# Fitting a minibinder to ribosome-binding factor A

A methionine sits midway along a helix of ribosome-binding factor A from *Corynebacterium urealyticum*, at the heart of a site that runs from a β-sheet to the helix's charged far end. A 64-residue minibinder lays two helices, joined by a loop, along this surface.

Target sequence: MADNARAARMAKRIQQIVAVAIEREIKDPRLEYVTITDTRMTGDLHDASVFYTVRGASIDEEPDVPLAAAALESAKGQLRKIVGDQLSVRFTPTLSFVHDTVPEASAHMEKLLAEARAKDEAVRAQAAQAKPAGEANPYKERN

Starting binder: MEGLSEEERRVRERIEEYLDEAFDYLKKRMAERIKKLGLSPEIAKELFEKLEELKIRYEEKYEQ

Folding the sequences together gives this model.
Amino acid sequence: MADNARAARMAKRIQQIVAVAIEREIKDPRLEYVTITDTRMTGDLHDASVFYTVRGASIDEEPDVPLAAAALESAKGQLRKIVGDQLSVRFTPTLSFVHDTVPEASAHMEKLLAEARAKDEAVRAQAAQAKPAGEANPYKERN
Amino acid sequence: MEGLSEEERRVRERIEEYLDEAFDYLKKRMAERIKKLGLSPEIAKELFEKLEELKIRYEEKYEQ
């Protein structure tokens, strides 16, 4: 359990080092749209799983996740060397890159909530329509 | 176990931990939003069922 606290601290350092290195040291334009979101380590401090997201080149463009993954694999050795240089540890952890799908899940949850709100409003509008209220338009626009 | 290297197993463990924590957070946010929006109990139950289905789908993506 004490090893988990040490692993968590080192994971945060690795996350910061990799995020900065991708922005400032790696000369690979395929990484321009990559953001590091989390990093997790084994308790023995030998392996780091680095989670990342990818955004599209513009708001209309889908993220190119396979391209980003290839770029991260290509840069893995250089990133590990940079991490080792900055951590000053005897054994530099290996890096594994994992595409983070949680932002997609969060967006999905927001869509479910929006649909549920619209459904609830329609039910309430139909309940009001069931009364002989005499309104010209008892059913309201929905959206 | 079968067909997986030790490194692959360790990476999968980190992924499972991450997804469990993330979906626990999403469930808490869902509950807060349901209360704030005043959604009916029937709709709330449906939402949590759909969120659980979503979690299972995301877990399956990593097992391929």
């Amino acid at each position: 359990m004490a090893d988990n606290a040490r692993a968590a601290r080192m994971a945060k350092r690795i996350q910061q080092i990799v995020a900065v290195a991708i922005e400032r040291e790696i000369k690979d334009p395929r990484l321009e749209y990559v953001t590091i979101t989390d990093t997790r380590m084994t308790g023995d401090l030998h392996d780091a799983s680095v989670f990342y997201t990818v955004r599209g080149a513009s708001i209309d463009e889908e993220p190119d996740v396979p391209l980003a993954a290839a770029a991260l694999e290509s840069a893995k050795g250089q990133l590990r060397k940079i991490v080792g240089d900055q951590l000053s540890v005897r054994f530099t952890p290996t890096l594994s890159f994992v595409h983070d799908t949680v932002p997609e899940a969060s967006a999905h949850m927001e869509k479910l909530l929006a649909e549920a709100r619209a459904k609830d409003e329609a039910v309430r509008a139909q309940a009001a329509q069931a009364k002989p209220a005499g309104e010209a338009n008892p059913y309201k626009e929905r959206n | 176990m079968e067909g997986l290297s030790e490194e692959e197993r360790r990476v999968r463990e980190r992924i499972e931990e991450y997804l469990d924590e993330a979906f626990d957070y999403l469930k808490k946010r869902m509950a807060e939003r349901i209360k704030k929006l005043g959604l009916s109990p029937e709709i709330a139950k449906e939402l949590f069922e759909k969120l659980e289905e979503l979690k299972i789908r995301y877990e399956e993506k990593y097992e391929q």

Every structure and outcome here comes from computation, and no affinity has been measured. Each candidate makes one or more swaps in the parent, the best design so far, and is compared with it.

## The sheet and the far end of the helix

R14F replaces an arginine in the binder's first helix that rests against target strand residues R40 and S49. The candidate comes out slightly behind in the prediction and is dropped. F14 finds no lasting partner, and binder R10 loses its salt bridge to target D47. A purely hydrophobic ring probably suits this polar patch poorly.

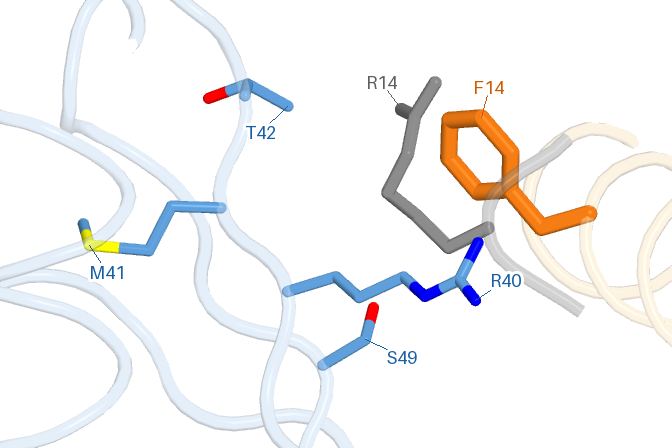
R14F, with the old side chain in gray, the new one in orange, and target R40, M41, T42 and S49 in blue. In every panel, a dashed line is a polar contact in that particular model; the text follows the consensus of the predictions, so the two can differ.

L37W/I43S alters both sides of the binder's loop, where L37 touches target R117 and I43 touches target A116 and D120. Computed binding goes up sharply, and this becomes the parent. W37 spans target L113 and R117, while binder S43 and S40 both hydrogen-bond to target D120. Broader nonpolar cover and polar partners for the carboxylate may both help, though their shares cannot be separated.

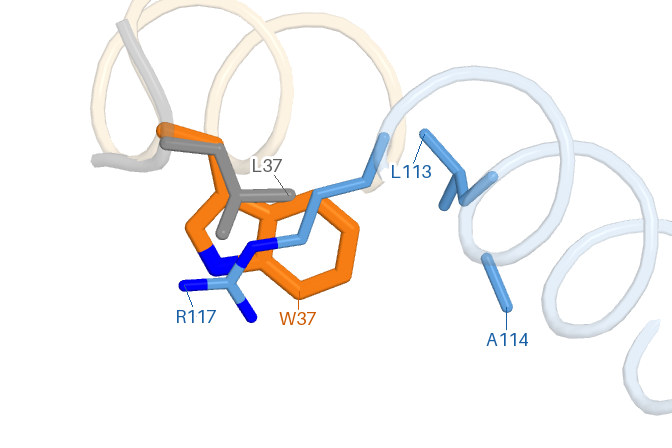
L37W beside target L113, A114 and R117.

R14H again replaces the arginine lying against target R40 and S49. The swap is predicted to be beneficial and is carried forward. H14 keeps both contacts, reaches target M41 and hydrogen-bonds to target S49, while binder E7 gains a hydrogen bond to target S96. Unlike phenylalanine, histidine offers a ring with polar atoms, which may explain its fit.

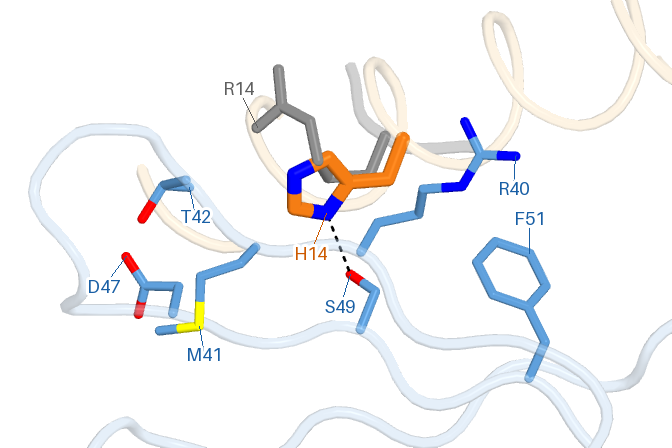
R14H among target R40, M41, S49 and their neighbors.

H14T/W37Y changes that histidine, with its bond to target S49, and the tryptophan over target L113 and R117. Computed binding goes down, so the parent stays. T14 touches target R40 and F51 but loses M41 and S49, and Y37 reaches only target R117. Either smaller side chain could account for the decline.

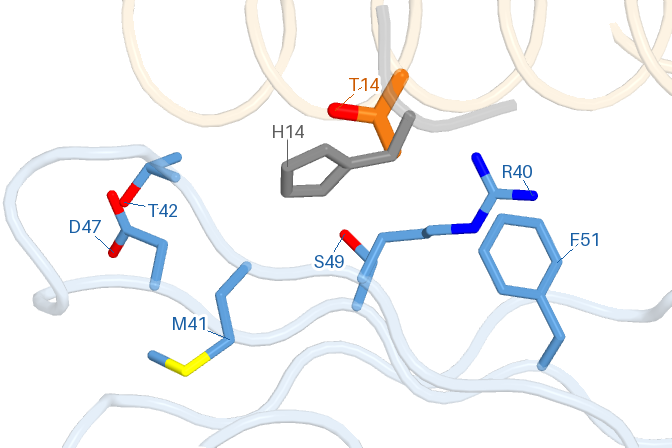
H14T with target R40, M41, S49 and F51 nearby.

## The middle of the first helix

E21D shortens a binder glutamate that forms a salt bridge with target R40. It is predicted to be neutral, leaving the parent in place. D21 makes the same bridge, suggesting that either length delivers the charge.

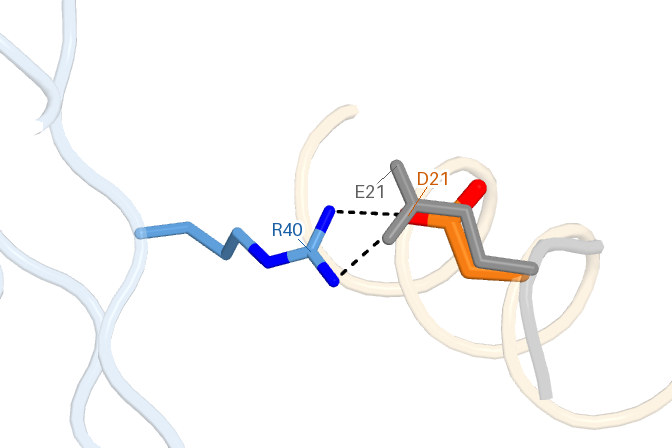
E21D opposite target R40.

D24E lengthens a binder residue with no regular partner on the target. Computed binding hardly moves, and the swap is not kept. E24 also stays clear of the target, which likely explains the indifference.

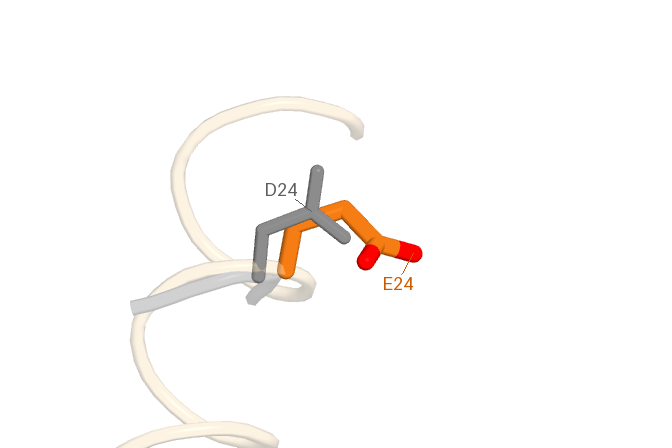
D24E, with no target residue near enough to be shown.

## Around the binder's loop

S43N replaces the serine that hydrogen-bonds to target D120. The candidate comes out level in the prediction, and serine remains. N43 keeps that bond and adds one to the backbone of target A116, but binder S40 loses a bond to D120. The gain and loss may cancel.

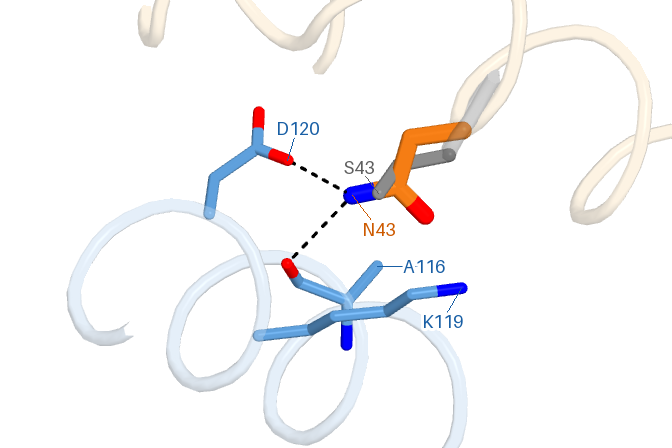
S43N near target A116, K119 and D120.

L39Y enlarges a loop leucine nestled against target A116, R117 and D120. The predicted effect is neutral, so the parent stands. Y39 touches target L113 and hydrogen-bonds to its backbone, while binder W37 loses contact with L113. The rings seem to redistribute contact without improving it.

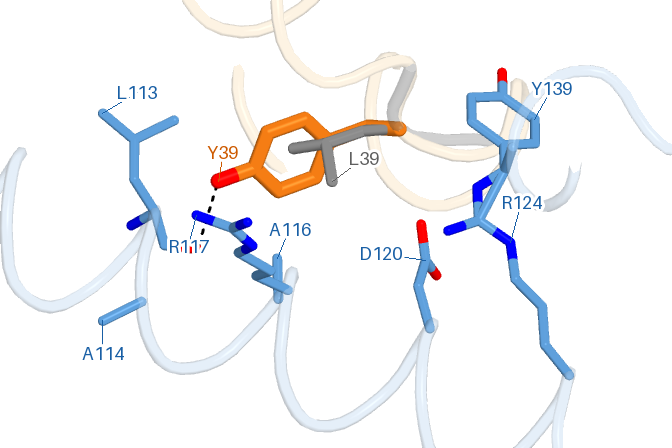
L39Y amid target residues including L113, A116, R117 and Y139.

## Along the flanks of both helices

E17K/W37H/K50E/Y58F alters binder E17, salt-bridged to target R40; W37, on target L113 and R117; K50, on target L112; and Y58, on target T101, E104 and A105. The candidate falls far behind in the prediction and is discarded. K17 only grazes R40 and H37 loses L113, whereas E50 and F58 keep their predecessors' contacts. Charge reversal beside an arginine and reduced nonpolar cover are plausible causes, but neither is isolated.

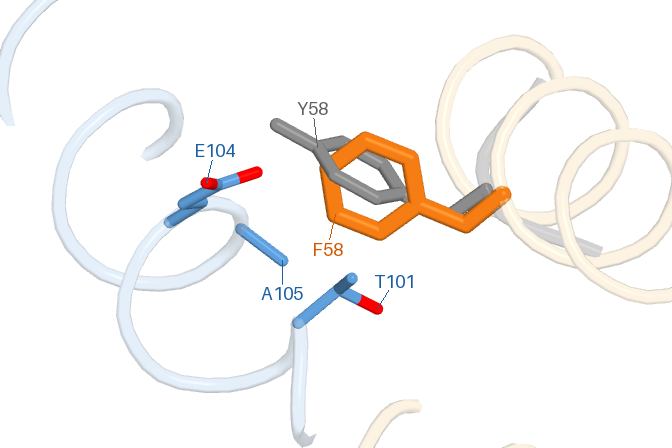
Y58F against target T101, E104 and A105.

In I15Y/E17Q/R33Y/K61S, the old isoleucine touches target F51 and V98, while binder E17, R33 and K61 form salt bridges with target R40, E110 and E104, respectively. The combination is predicted to be deleterious and is set aside. Those bridges all disappear, and Y15 trades target F51 for a hydrogen bond to target T101. The cost could lie in charge pairing, in packing on the sheet, or in both.

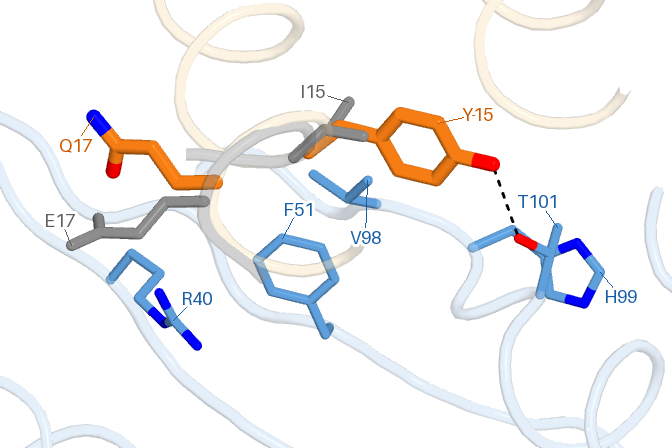
I15Y and E17Q with target R40, F51, V98, H99 and T101.

K61T, on its own, replaces the lysine paired with target E104. Computed binding holds steady, and the parent is retained. T61 makes no persistent contact with the target, so this bridge appears dispensable.

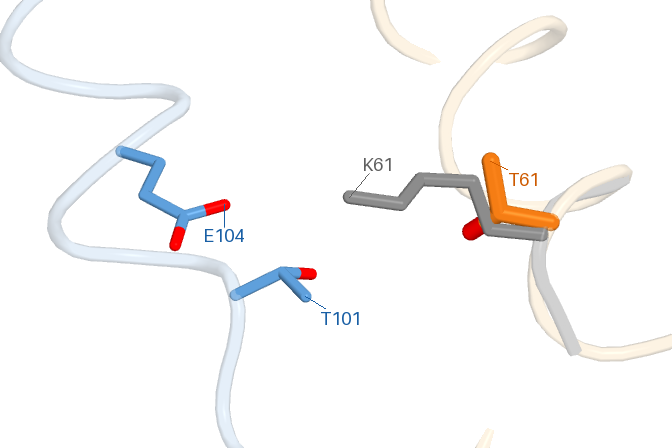
K61T near target T101 and E104.

E17A/A22H changes the glutamate bridging to target R40 and an alanine touching target V102. The prediction is roughly a tie, and neither swap is kept. A17 scarcely reaches R40, while H22 still meets V102. Unless the histidine compensates, losing the E17 bridge costs little and probably does not by itself explain the earlier declines.

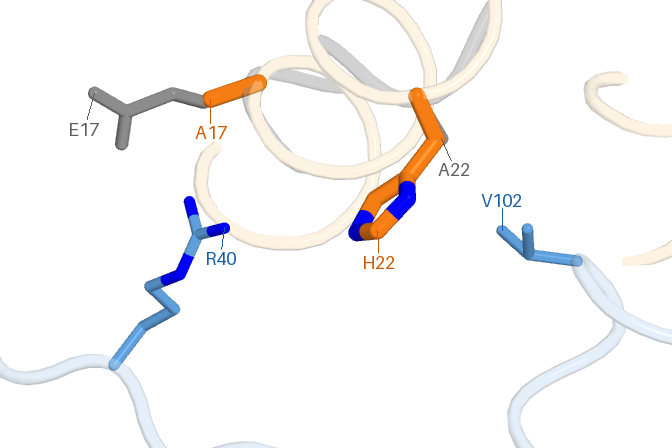
A22H and E17A beside target V102 and R40.

## Facing the center of the target helix

M30F puts an aromatic ring in place of a binder methionine that leans on target M109, the site's central methionine. Computed binding drops steeply, so M30 stays. F30 touches target M109, E110 and L113, yet binder L39, S40 and L47 lose interactions with target R117, D120 and A116, respectively. The rigid ring may push the loop end out of position: more contact at one residue need not improve the whole interface.

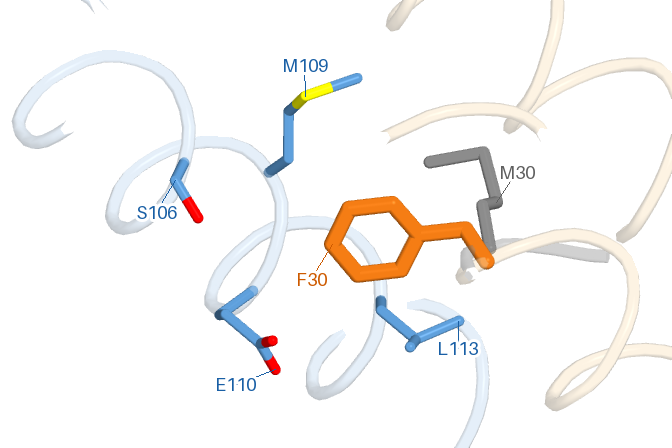
M30F facing target S106, M109, E110 and L113.

R10N/S40R/K50L/L54I changes binder R10, salt-bridged to target D44 and D47; S40, hydrogen-bonded to target D120; K50, on target L112; and L54, on target A105 and H108. The set is predicted to be neutral and is not adopted. N10 hydrogen-bonds to D47, the binder's new R40 forms a salt bridge with D120, L50 keeps L112, and I54 meets H108 and L112. Comparable interactions seem to stand in for the old ones.

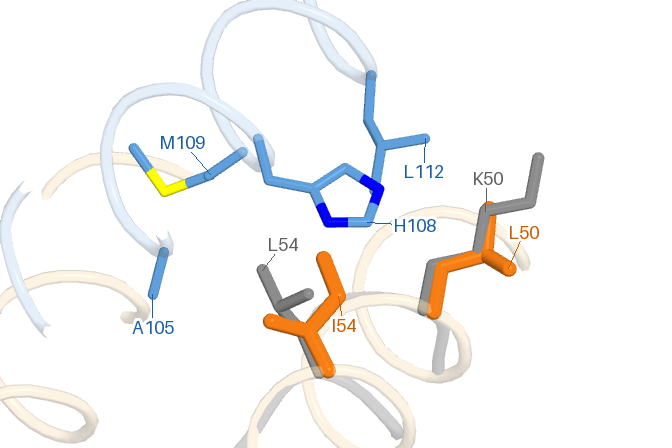
L54I and K50L along target A105, H108, M109 and L112.

M30W/L39R/K50S/L54M replaces binder M30, on target M109; L39, on target A116, R117 and D120; K50, on target L112; and L54, on target A105 and H108. The prediction puts this candidate far behind, and the parent is unchanged. The binder cannot be placed reliably, so contacts offer no explanation. A bulky ring at position 30 is a reasonable suspect given M30F, though the other swaps may contribute.

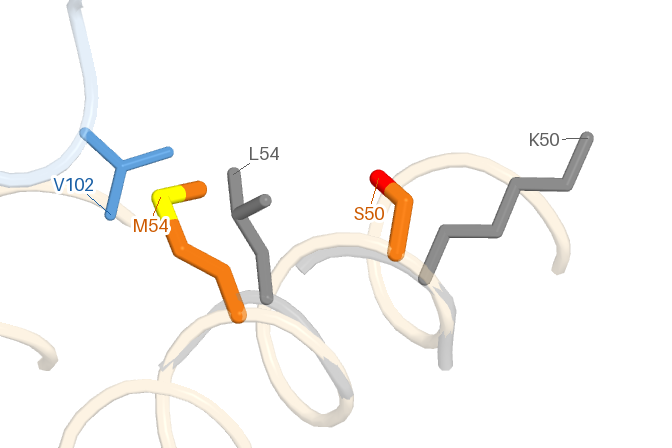
L54M and K50S, with the old binder overlaid on the new pose and target V102 drawn.

R12L/E21D/L26M/K27R alters binder R12 and K27, neither in regular contact with the target; E21, paired with target R40; and L26, against target A105, S106 and M109. The candidate comes out slightly ahead in the prediction and becomes the parent. D21 and M26 keep the same partners, L12 and R27 remain off the interface, and binder K61 loses its bridge to target E104. These contacts do not explain the small gain.

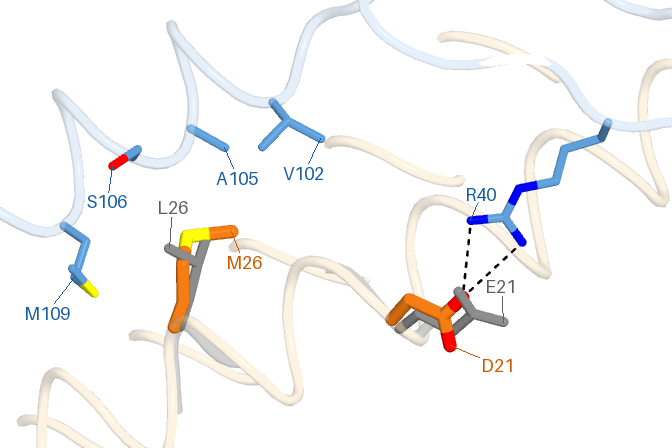
L26M and E21D with target R40, V102, A105, S106 and M109.

## The interface as a whole

The best design carries R12L/R14H/E21D/L26M/K27R/L37W/I43S. It comes out far ahead of the start in the prediction, with a confidently modelled interface.

Final binder: MEGLSEEERRVLEHIEEYLDDAFDYMRKRMAERIKKWGLSPESAKELFEKLEELKIRYEEKYEQ

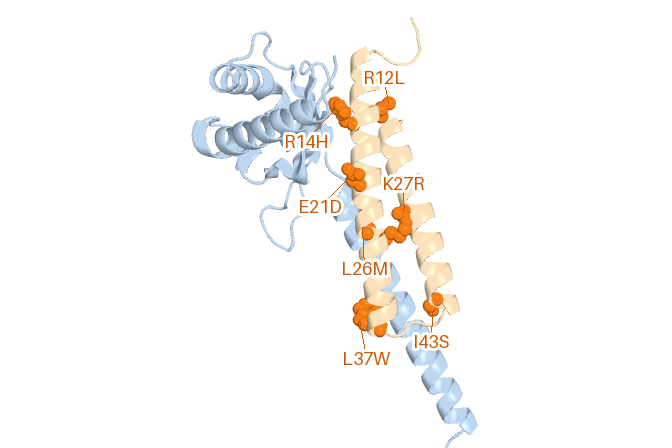
The final complex, with the target in pale blue, the binder in pale orange and side chains that differ from the start as orange spheres.

On the target's sheet, the predictions favor histidine at binder position 14, hydrogen-bonded to target S49, and accept either acid at 21 opposite target R40. Binder I15 and Y18 cover target F51, although Y18 is never varied. Along the target helix, they favor flexible nonpolar side chains at binder 26 and 30 against target M109. At its far end, they favor tryptophan at binder 37 across target L113 and R117, together with a small hydrogen-bonding residue at 43 for target D120.

Binder positions 24 and 61 appear tolerant. The predictions argue against phenylalanine at 14 and especially aromatic bulk at 30. Less certainly, since these swaps come only in combinations, they also discourage smaller rings at 37 and a positive charge at 17 facing target R40.